Fitting an antibody to a Eucalyptus helical domain

How does an antibody grip a surface where prolines and other greasy side chains lie among hydroxyls and charges? It has to cover the nonpolar parts without stranding polar groups away from water. That was the problem posed by our target, a Eucalyptus protein containing a bifunctional inhibitor/plant lipid transfer protein/seed storage helical domain.

The target: MTRKGPSPLVTSLLVTALILSSQLAPRVEAVCDASRLLPCLPAFGSPYVQPTAECCGRLKEQQPCLCDFMKDPRYRKYVDSPRAKEILQTCQIPYPRC

The starting antibody Fv: VH: EVQLQQSGPELVKPGASVKMSCKASGYTFTVLIFHWNKQSHGKSLEWIGYIVPYYGQTGYNHKFKGKATLTVDKSSSTAYMDVRTLTSEDSAVYYCGRWDIFDDDYWGQGTTLTVSS VL: DVLMTQTPLSLPVSLGDQASISCRSSQTLLDKYGNNNLEWYLQKPGQSPKLLIYKASNRVSGVPDRFSGSGSGTDFTLKISRVEAEDLGVYYCFQSLQINFTFGGGTKLEIK

Modelled complex:
Amino acid sequence: MTRKGPSPLVTSLLVTALILSSQLAPRVEAVCDASRLLPCLPAFGSPYVQPTAECCGRLKEQQPCLCDFMKDPRYRKYVDSPRAKEILQTCQIPYPRC
Amino acid sequence: EVQLQQSGPELVKPGASVKMSCKASGYTFTVLIFHWNKQSHGKSLEWIGYIVPYYGQTGYNHKFKGKATLTVDKSSSTAYMDVRTLTSEDSAVYYCGRWDIFDDDYWGQGTTLTVSS
Amino acid sequence: DVLMTQTPLSLPVSLGDQASISCRSSQTLLDKYGNNNLEWYLQKPGQSPKLLIYKASNRVSGVPDRFSGSGSGTDFTLKISRVEAEDLGVYYCFQSLQINFTFGGGTKLEIK
């Protein structure tokens, strides 16, 4: 199965959705997007790959969503793990209580 | 399906260099951590190093610093290992693999390098 | 470097026997999070190595429950409760705590 990057149309729709979300009343639920954590994936896969500033920023952005990701089978192995605790600690982000 | 396809066997003379390839398919190349291992005939494995395509970061076993160089080409989803100043001690099977300590562990089929006078 | 010592080097068995393979590290593999960073690989003849056990005791998906890993710190054991023909090959332990990551010397599981 080949993986495709987002098309220009999909990218444009995502940017539009982000702008609309930022212009509404605080809608934390509207910003949950596990793809924002892609910069963290190498750090989750190895104890010798430290989280970058970009990764830590994305984890702070997605912090309200971490419990939802822990319930999702697609993401649980990354976020509900001892390595995730290490990464959150390094980024100075409290481990979520779910 | 995840596949790591390594380049074919190499027969080279001492003093030369060789560049081996490891082409990834079936997942997003940039989120992989590639690692390389050496196995001399009848011997155990030796870890050579890793490369993280997303960050461009490498880490090496000290024995292989200056001997092996790890690079990636994101456009072709291919990791490379260049081994320089070859001697007979470099004759081995070289494996590339995906490094994920939580999940699937995929290794290529190996590239046999023979360094012979 | 962390030295990984496997014993025995060769383990002849009859099918159906229990097999036990030891791996000892020169330094603790227990990290500050409570994980033992010790893996077990099987390399069948003519094949690349395959991961069986990670973090000392966790089976990879699809690995039969007759394989079990145990131990902590510096002493680790892989047990096979009833050896089958598909289990034959060379077993390697591997430490992933401290760079230069290192393999054990291997244990060949073979028929008597």
């Amino acid at each position: 199965m080949t993986r495709k990057g987002p098309s220009p149309l999909v990218t444009s729709l995502l940017v539009t959705a982000l702008i609309l979300s930022s212009q509404l009343a605080p809608r934390v639920e509207a910003v949950c997007d596990a793809s924002r954590l892609l910069p963290c994936l190498p750090a989750f896969g190895s104890p010798y790959v430290q989280p970058t500033a970009e990764c830590c920023g994305r984890l702070k952005e997605q912090q309200p969503c971490l419990c939802d990701f822990m319930k999702d089978p697609r993401y649980r192995k990354y976020v509900d793990s001892p390595r995730a605790k290490e990464i959150l600690q390094t980024c100075q982000i409290p481990y979520p209580r779910c | 399906e995840v596949q790591l396809q390594q380049s074919g066997p190499e027969l080279v003379k001492p003093g030369a260099s060789v560049k081996m390839s490891c082409k990834a398919s079936g997942y997003t190349f940039t989120v992989l951590i590639f690692h390389w291992n050496k196995q001399s005939h009848g011997k155990s494995l030796e870890w050579i190093g890793y490369i993280v395509p997303y960050y461009g970061q490498t880490g090496y076993n000290h024995k292989f610093k200056g001997k092996a160089t790890l690079t990636v080409d994101k456009s072709s989803s291919t990791a490379y290992m260049d081994v320089r100043t070859l001697t007979s001690e470099d004759s081995a099977v070289y494996y590339c693999g995906r490094w994920d300590i939580f999940d699937d562990d995929y290794w290529g089929q190996g590239t046999t390098l023979t360094v012979s006078s | 470097d962390v030295l990984m010592t496997q014993t025995p080097l060769s383990l002849p068995v009859s099918l159906g026997d229990q097999a036990s393979i030891s791996c000892r590290s020169s330094q603790t593999l227990l990290d500050k999070y409570g994980n033992n960073n010790l893996e077990w690989y099987l390399q069948k003849p003519g094949q690349s190595p395959k991961l069986l056990i990670y973090k000392a005791s966790n089976r990879v998906s699809g690995v039969p429950d007759r394989f079990s890993g145990s131990g902590s710190g510096t002493d680790f054991t892989l047990k096979i409760s009833r050896v089958e023909a598909e289990d034959l090959g060379v077993y390697y332990c591997f430490q992933s705590l401290q760079i230069n990551f290192t393999f054990g010397g291997g244990t060949k599981l073979e028929i008597k």

Every structure and binding effect here came from computation, not experiment. Antibody residues carry HC or LC for heavy or light chain, unprefixed residues are the target's, and numbering is sequential along each chain. Each mutant was compared with its parent, the best design up to that point.

The first mutant was LC Y33F, in CDR-L1, where the tyrosine rested against E86. The change did not appreciably alter predicted affinity, and the parent stayed. Phenylalanine touched E86 and Q89 in a shifted pose, so the hydroxyl apparently added little in this setting.

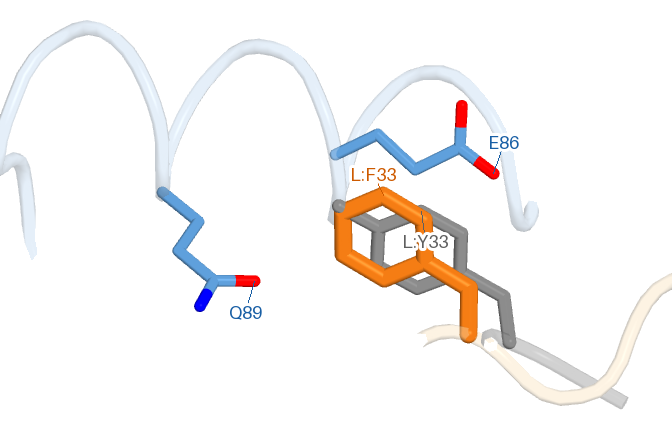
LC Y33F beside E86 and Q89, with the old side chain gray, the new one orange and target residues blue. The close-ups each come from a single predicted structure, whose polar contacts are dashed; the text follows the consensus of the predictions, so the two can differ.

HC W99H replaced a CDR-H3 tryptophan that grazed G45 and S46. Predicted binding moved upward, making this the parent. Histidine had no steady contact, but the pose shifted and LC Y33 reached R83. Perhaps the smaller ring let the antibody settle differently.

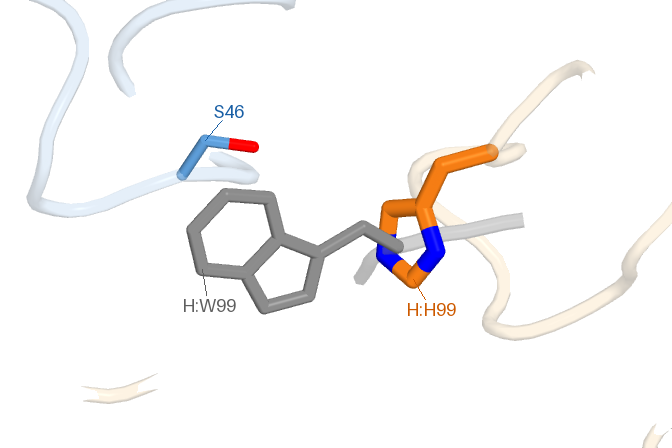
HC W99H beside S46.

HC H35W replaced a CDR-H1 histidine that hydrogen-bonded to Y48. Honestly, the prediction looked like a step backward, and the mutant was dropped. Tryptophan found no stable partner, the pose moved, and LC K32 lost its salt bridge to E86. The larger ring probably could not reproduce histidine's bonding geometry.

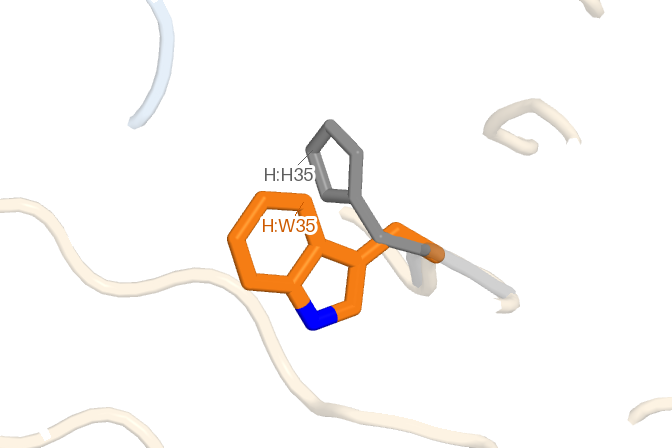
HC H35W, with the old binder laid onto the new pose and no target residue close enough to draw.

HC V31G/LC S96I changed a CDR-H1 valine lying against L38 and L41, and a CDR-L3 serine without lasting contact. The pair enhanced predicted affinity and was kept. Glycine only brushed P42, while isoleucine met Y48, and HC Y50 and HC Q57 gained hydrogen bonds to the target backbone. Nonpolar cover for Y48 plausibly helped, though neither mutation was tested alone.

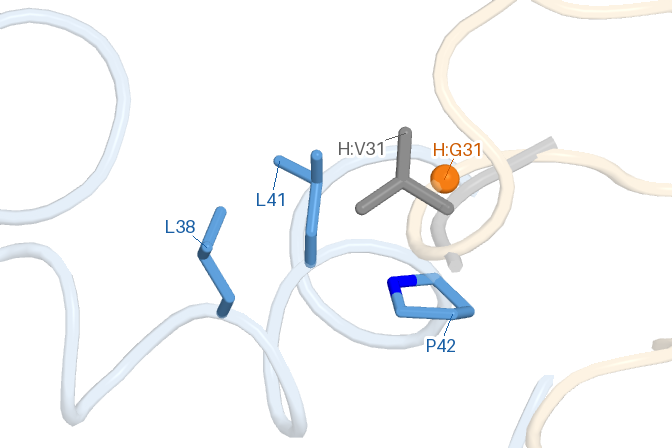
HC V31G with L38, L41 and P42.

LC Y33F then came up again, with the tyrosine now touching P47, P82 and R83 and hydrogen-bonding to E86. It was predicted to be a poorer binder than the parent. Phenylalanine retained only contact with E86. The hydroxyl seemed to matter once it had a partner: the same mutation can mean different things in different parents.

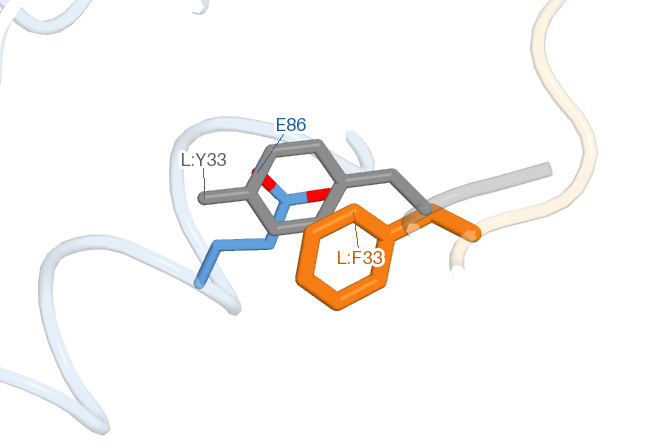
LC Y33F near E86, with the old binder laid onto the new pose.

HC V52I/LC N37L changed a CDR-H2 valine touching P42 and V49, and a CDR-L1 asparagine with no regular partner. Together they increased modelled affinity and were carried forward. In a shifted pose, isoleucine held P42, leucine reached Y48, HC Y54 met L38 and E54, and HC Y55 hydrogen-bonded to T52. The gain may have come from added nonpolar surface, the repositioning, or both.

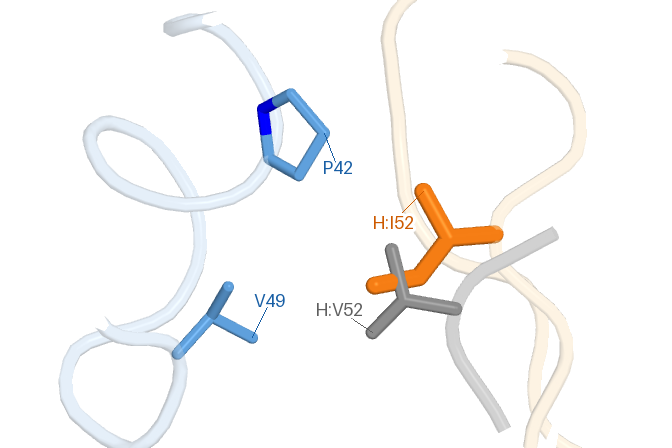
HC V52I with P42 and V49.

HC T28L altered a CDR-H1 threonine that skimmed L38. Predicted binding moved in neither direction, so the parent stayed. Leucine also merely skimmed L38, suggesting a position too peripheral to reward extra hydrophobicity.

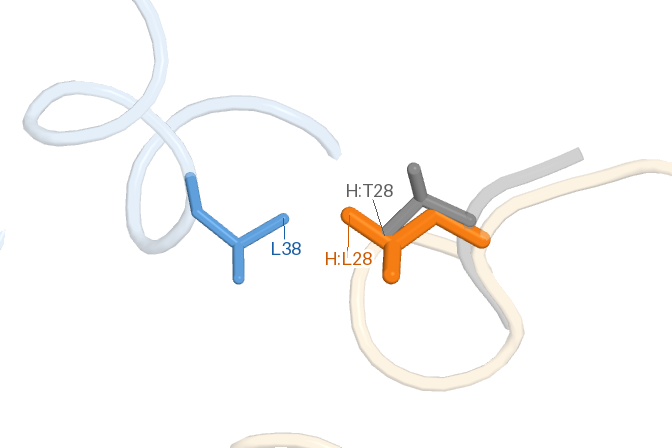
HC T28L near L38.

HC Y55I/LC F101V removed two rings. The CDR-H2 tyrosine lay against P39 and T52, hydrogen-bonding to T52 and the P39 backbone, while the CDR-L3 phenylalanine touched Y48. Frankly, this looked like a large predicted step backward. The complex could not be modelled reliably, so blaming either lost ring would be guesswork.

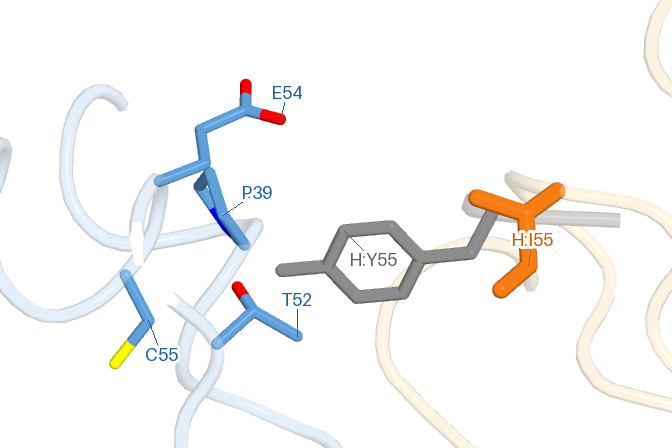
HC Y55I laid onto the earlier design's pose, with P39, T52, E54 and C55.

HC Y55N/LC K55G changed that same tyrosine and a CDR-L2 lysine that touched P47 and formed a salt bridge with E86. The substitutions sharply reduced predicted affinity. Asparagine scarcely reached T52, and glycine held nothing. Both were presumably too short to replace the lost interactions, though their shares of the damage were unknown.

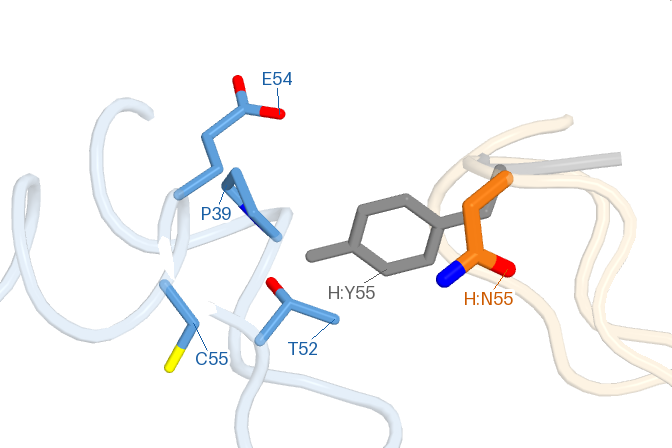
HC Y55N with P39, T52, E54 and C55.

In HC Y54W/HC D100Y, the old CDR-H2 tyrosine had touched L38 and P39 and hydrogen-bonded to E54, and the CDR-H3 aspartate had hydrogen-bonded to Y78. The mutant was expected to bind less well than the parent. Tryptophan kept L38 and P39, and the new tyrosine met G45, but both hydrogen bonds vanished. Extra aromatic surface apparently failed to compensate.

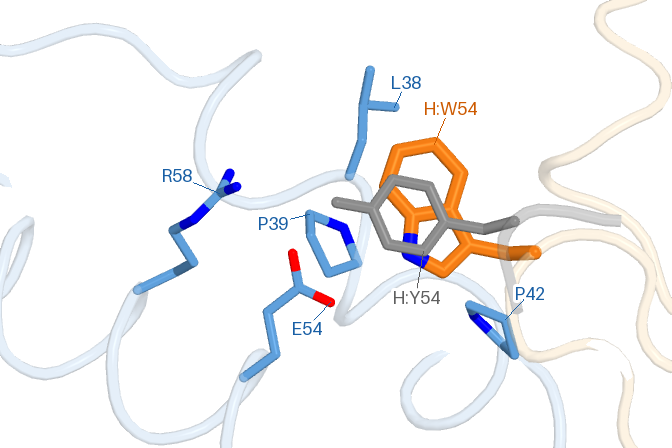
HC Y54W with L38, P39, P42, E54 and R58.

HC T28W/HC G31I enlarged two CDR-H1 residues that grazed L38, the glycine also brushing L41 and P42. The change decreased computed affinity. Neither new side chain engaged the target, and HC Y54 and HC Y55 lost their hydrogen bonds to E54 and T52. Bulk here may have disturbed the neighbouring loop.

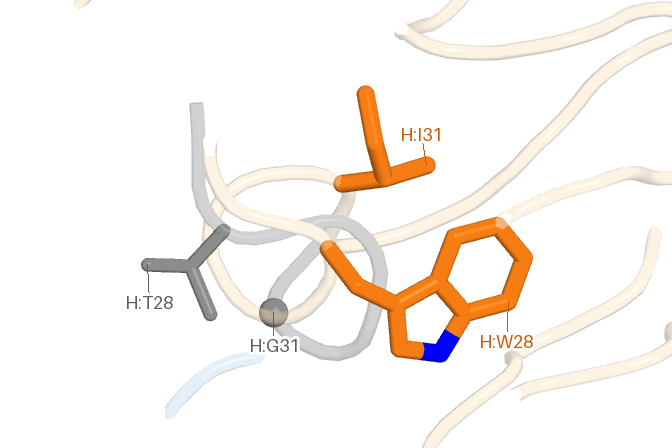
HC T28W/HC G31I, with the old binder laid onto the new pose and no target residue close enough to draw.

LC I96W enlarged the isoleucine resting on Y48. The direction of predicted binding was steeply downward. Tryptophan touched both P47 and Y48, but hydrogen bonds from HC H99 to S46 and LC Y33 to Q50 disappeared, and HC F102 left S81. The big ring probably gained its contact by crowding the rest of the interface.

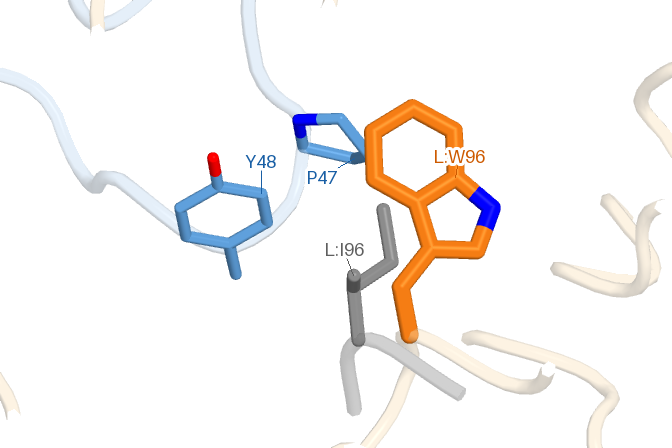
LC I96W with P47 and Y48.

HC Y55F/HC D100F replaced the tyrosine bonded to P39 and T52 and the aspartate bonded to Y78. In the prediction, this looked like a step backward. HC F55 still lay against P39 and T52, and HC F100 met L41, G45 and Y78, but neither side chain could hydrogen-bond. Losing polar contacts was a plausible cost, although the pairing left the tyrosine hydroxyl's own worth unsettled.

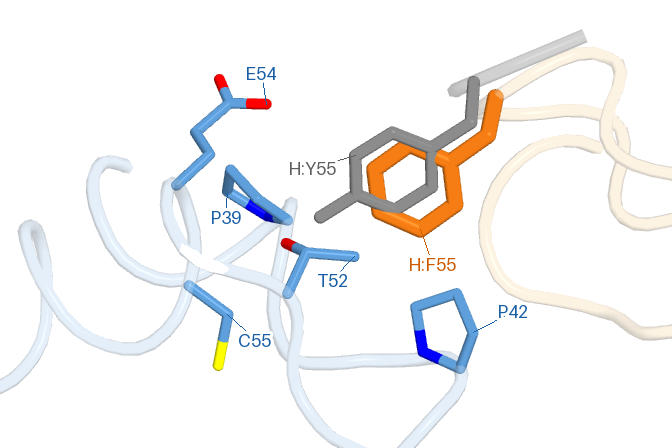
HC Y55F with P39, P42, T52, E54 and C55.

HC I52L/LC N35Y changed the isoleucine on P42 and a CDR-L1 asparagine hydrogen-bonded to E86. The substitutions greatly reduced modelled affinity. Leucine touched P42 and V49, while tyrosine lost E86 and only grazed P82. The pose shifted, and HC Y55 let go of the P39 backbone. Either the altered branching or the bulky ring might have caused that move.

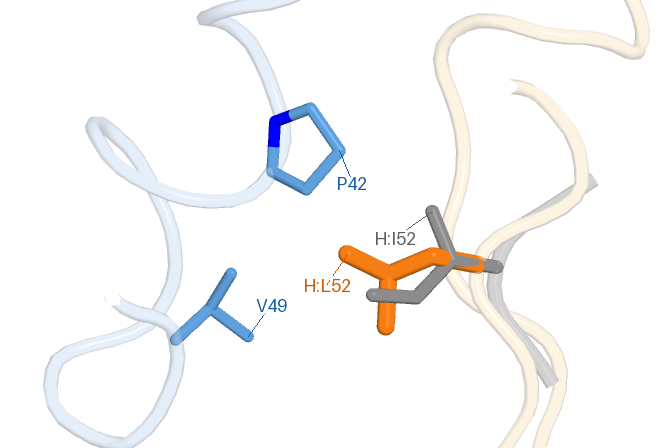
HC I52L with P42 and V49.

LC K32L/LC F101M replaced a CDR-L1 lysine in glancing contact with Q50 and T90, and the phenylalanine on Y48. The prediction was a poorer binder than the parent. Leucine made no lasting contact, methionine kept Y48, and HC I101 lost P47. A flexible chain may have supported Y48 less well than a ring, but the lysine's loss could also have counted.

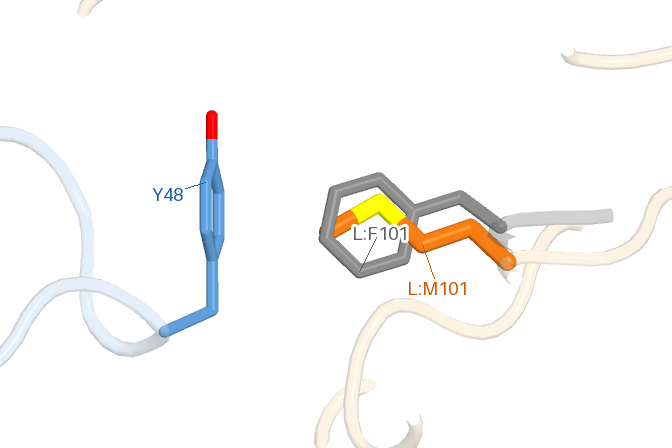
LC F101M beside Y48.

HC I33V/HC D100N trimmed a CDR-H1 isoleucine touching Y48 and neutralised the aspartate bonded to Y78. The change increased predicted affinity and was kept. Valine touched both P42 and Y48, HC I52 gained V49, and asparagine only brushed G45 and Y78. The Y78 hydrogen bond was thus dispensable here, hinting that the earlier aromatic replacements suffered from their bulk or their companion mutations. A closer fit around P42 may have helped.

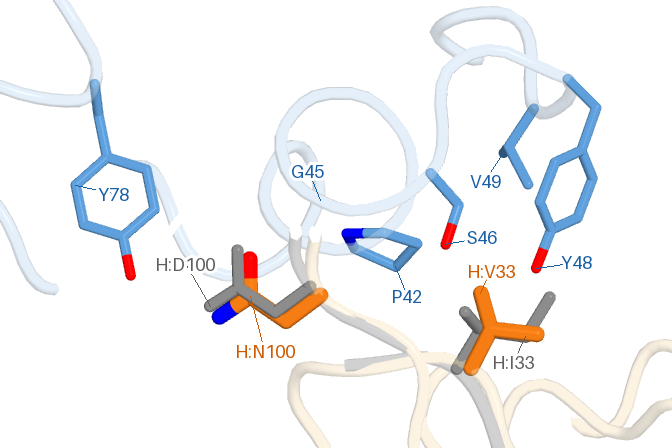
HC I33V/HC D100N with P42, G45, S46, Y48, V49 and Y78.

That mutant was the best overall, with predicted binding far better than the starting design's. It carried HC V31G/I33V/V52I/W99H/D100N and LC N37L/S96I.

Its sequence: VH: EVQLQQSGPELVKPGASVKMSCKASGYTFTGLVFHWNKQSHGKSLEWIGYIIPYYGQTGYNHKFKGKATLTVDKSSSTAYMDVRTLTSEDSAVYYCGRHNIFDDDYWGQGTTLTVSS VL: DVLMTQTPLSLPVSLGDQASISCRSSQTLLDKYGNNLLEWYLQKPGQSPKLLIYKASNRVSGVPDRFSGSGSGTDFTLKISRVEAEDLGVYYCFQILQINFTFGGGTKLEIK

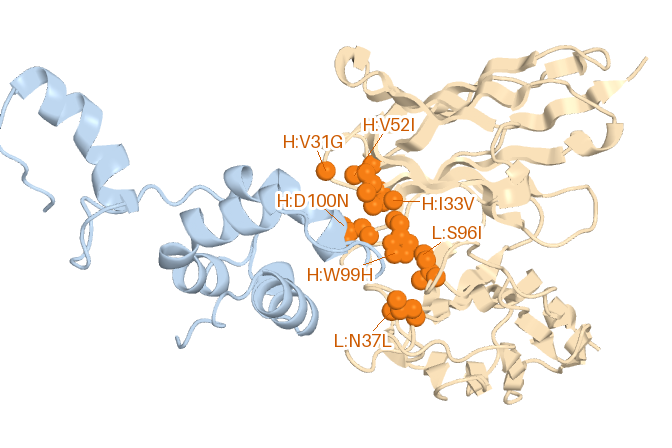
The whole final complex, target pale blue and binder pale orange, with side chains that differ from the start as orange spheres.

So what did this target want? The predictions favored surrounding Y48 with a hydrogen-bonding histidine, HC H35, and nonpolar side chains from HC V33, LC I96 and LC F101. Alongside, HC H99 bonded to S46 and the G45 backbone, HC I52 covered P42 and V49, and HC I101, LC L37 and LC K55 lay against P47.

They also favored tyrosines where ring and hydroxyl could both work: HC Y54 and HC Y55 around P39, T52 and E54, and LC Y33 at E86 and T90, with the small polar LC N35 bonding to E86. HC F102 against F44 and Y78, and a salt bridge from HC D103 to K77, extended the modelled interface, though neither was varied.

The predictions disfavored tryptophan at HC 35 and LC 96. Less certainly, because those mutations came in pairs, they disfavored bulk at HC 31, HC 100 and LC 35, and removing the rings at HC 55 and LC 101. Added nonpolar surface tended to pay when it was modest and sat near P47 and Y48.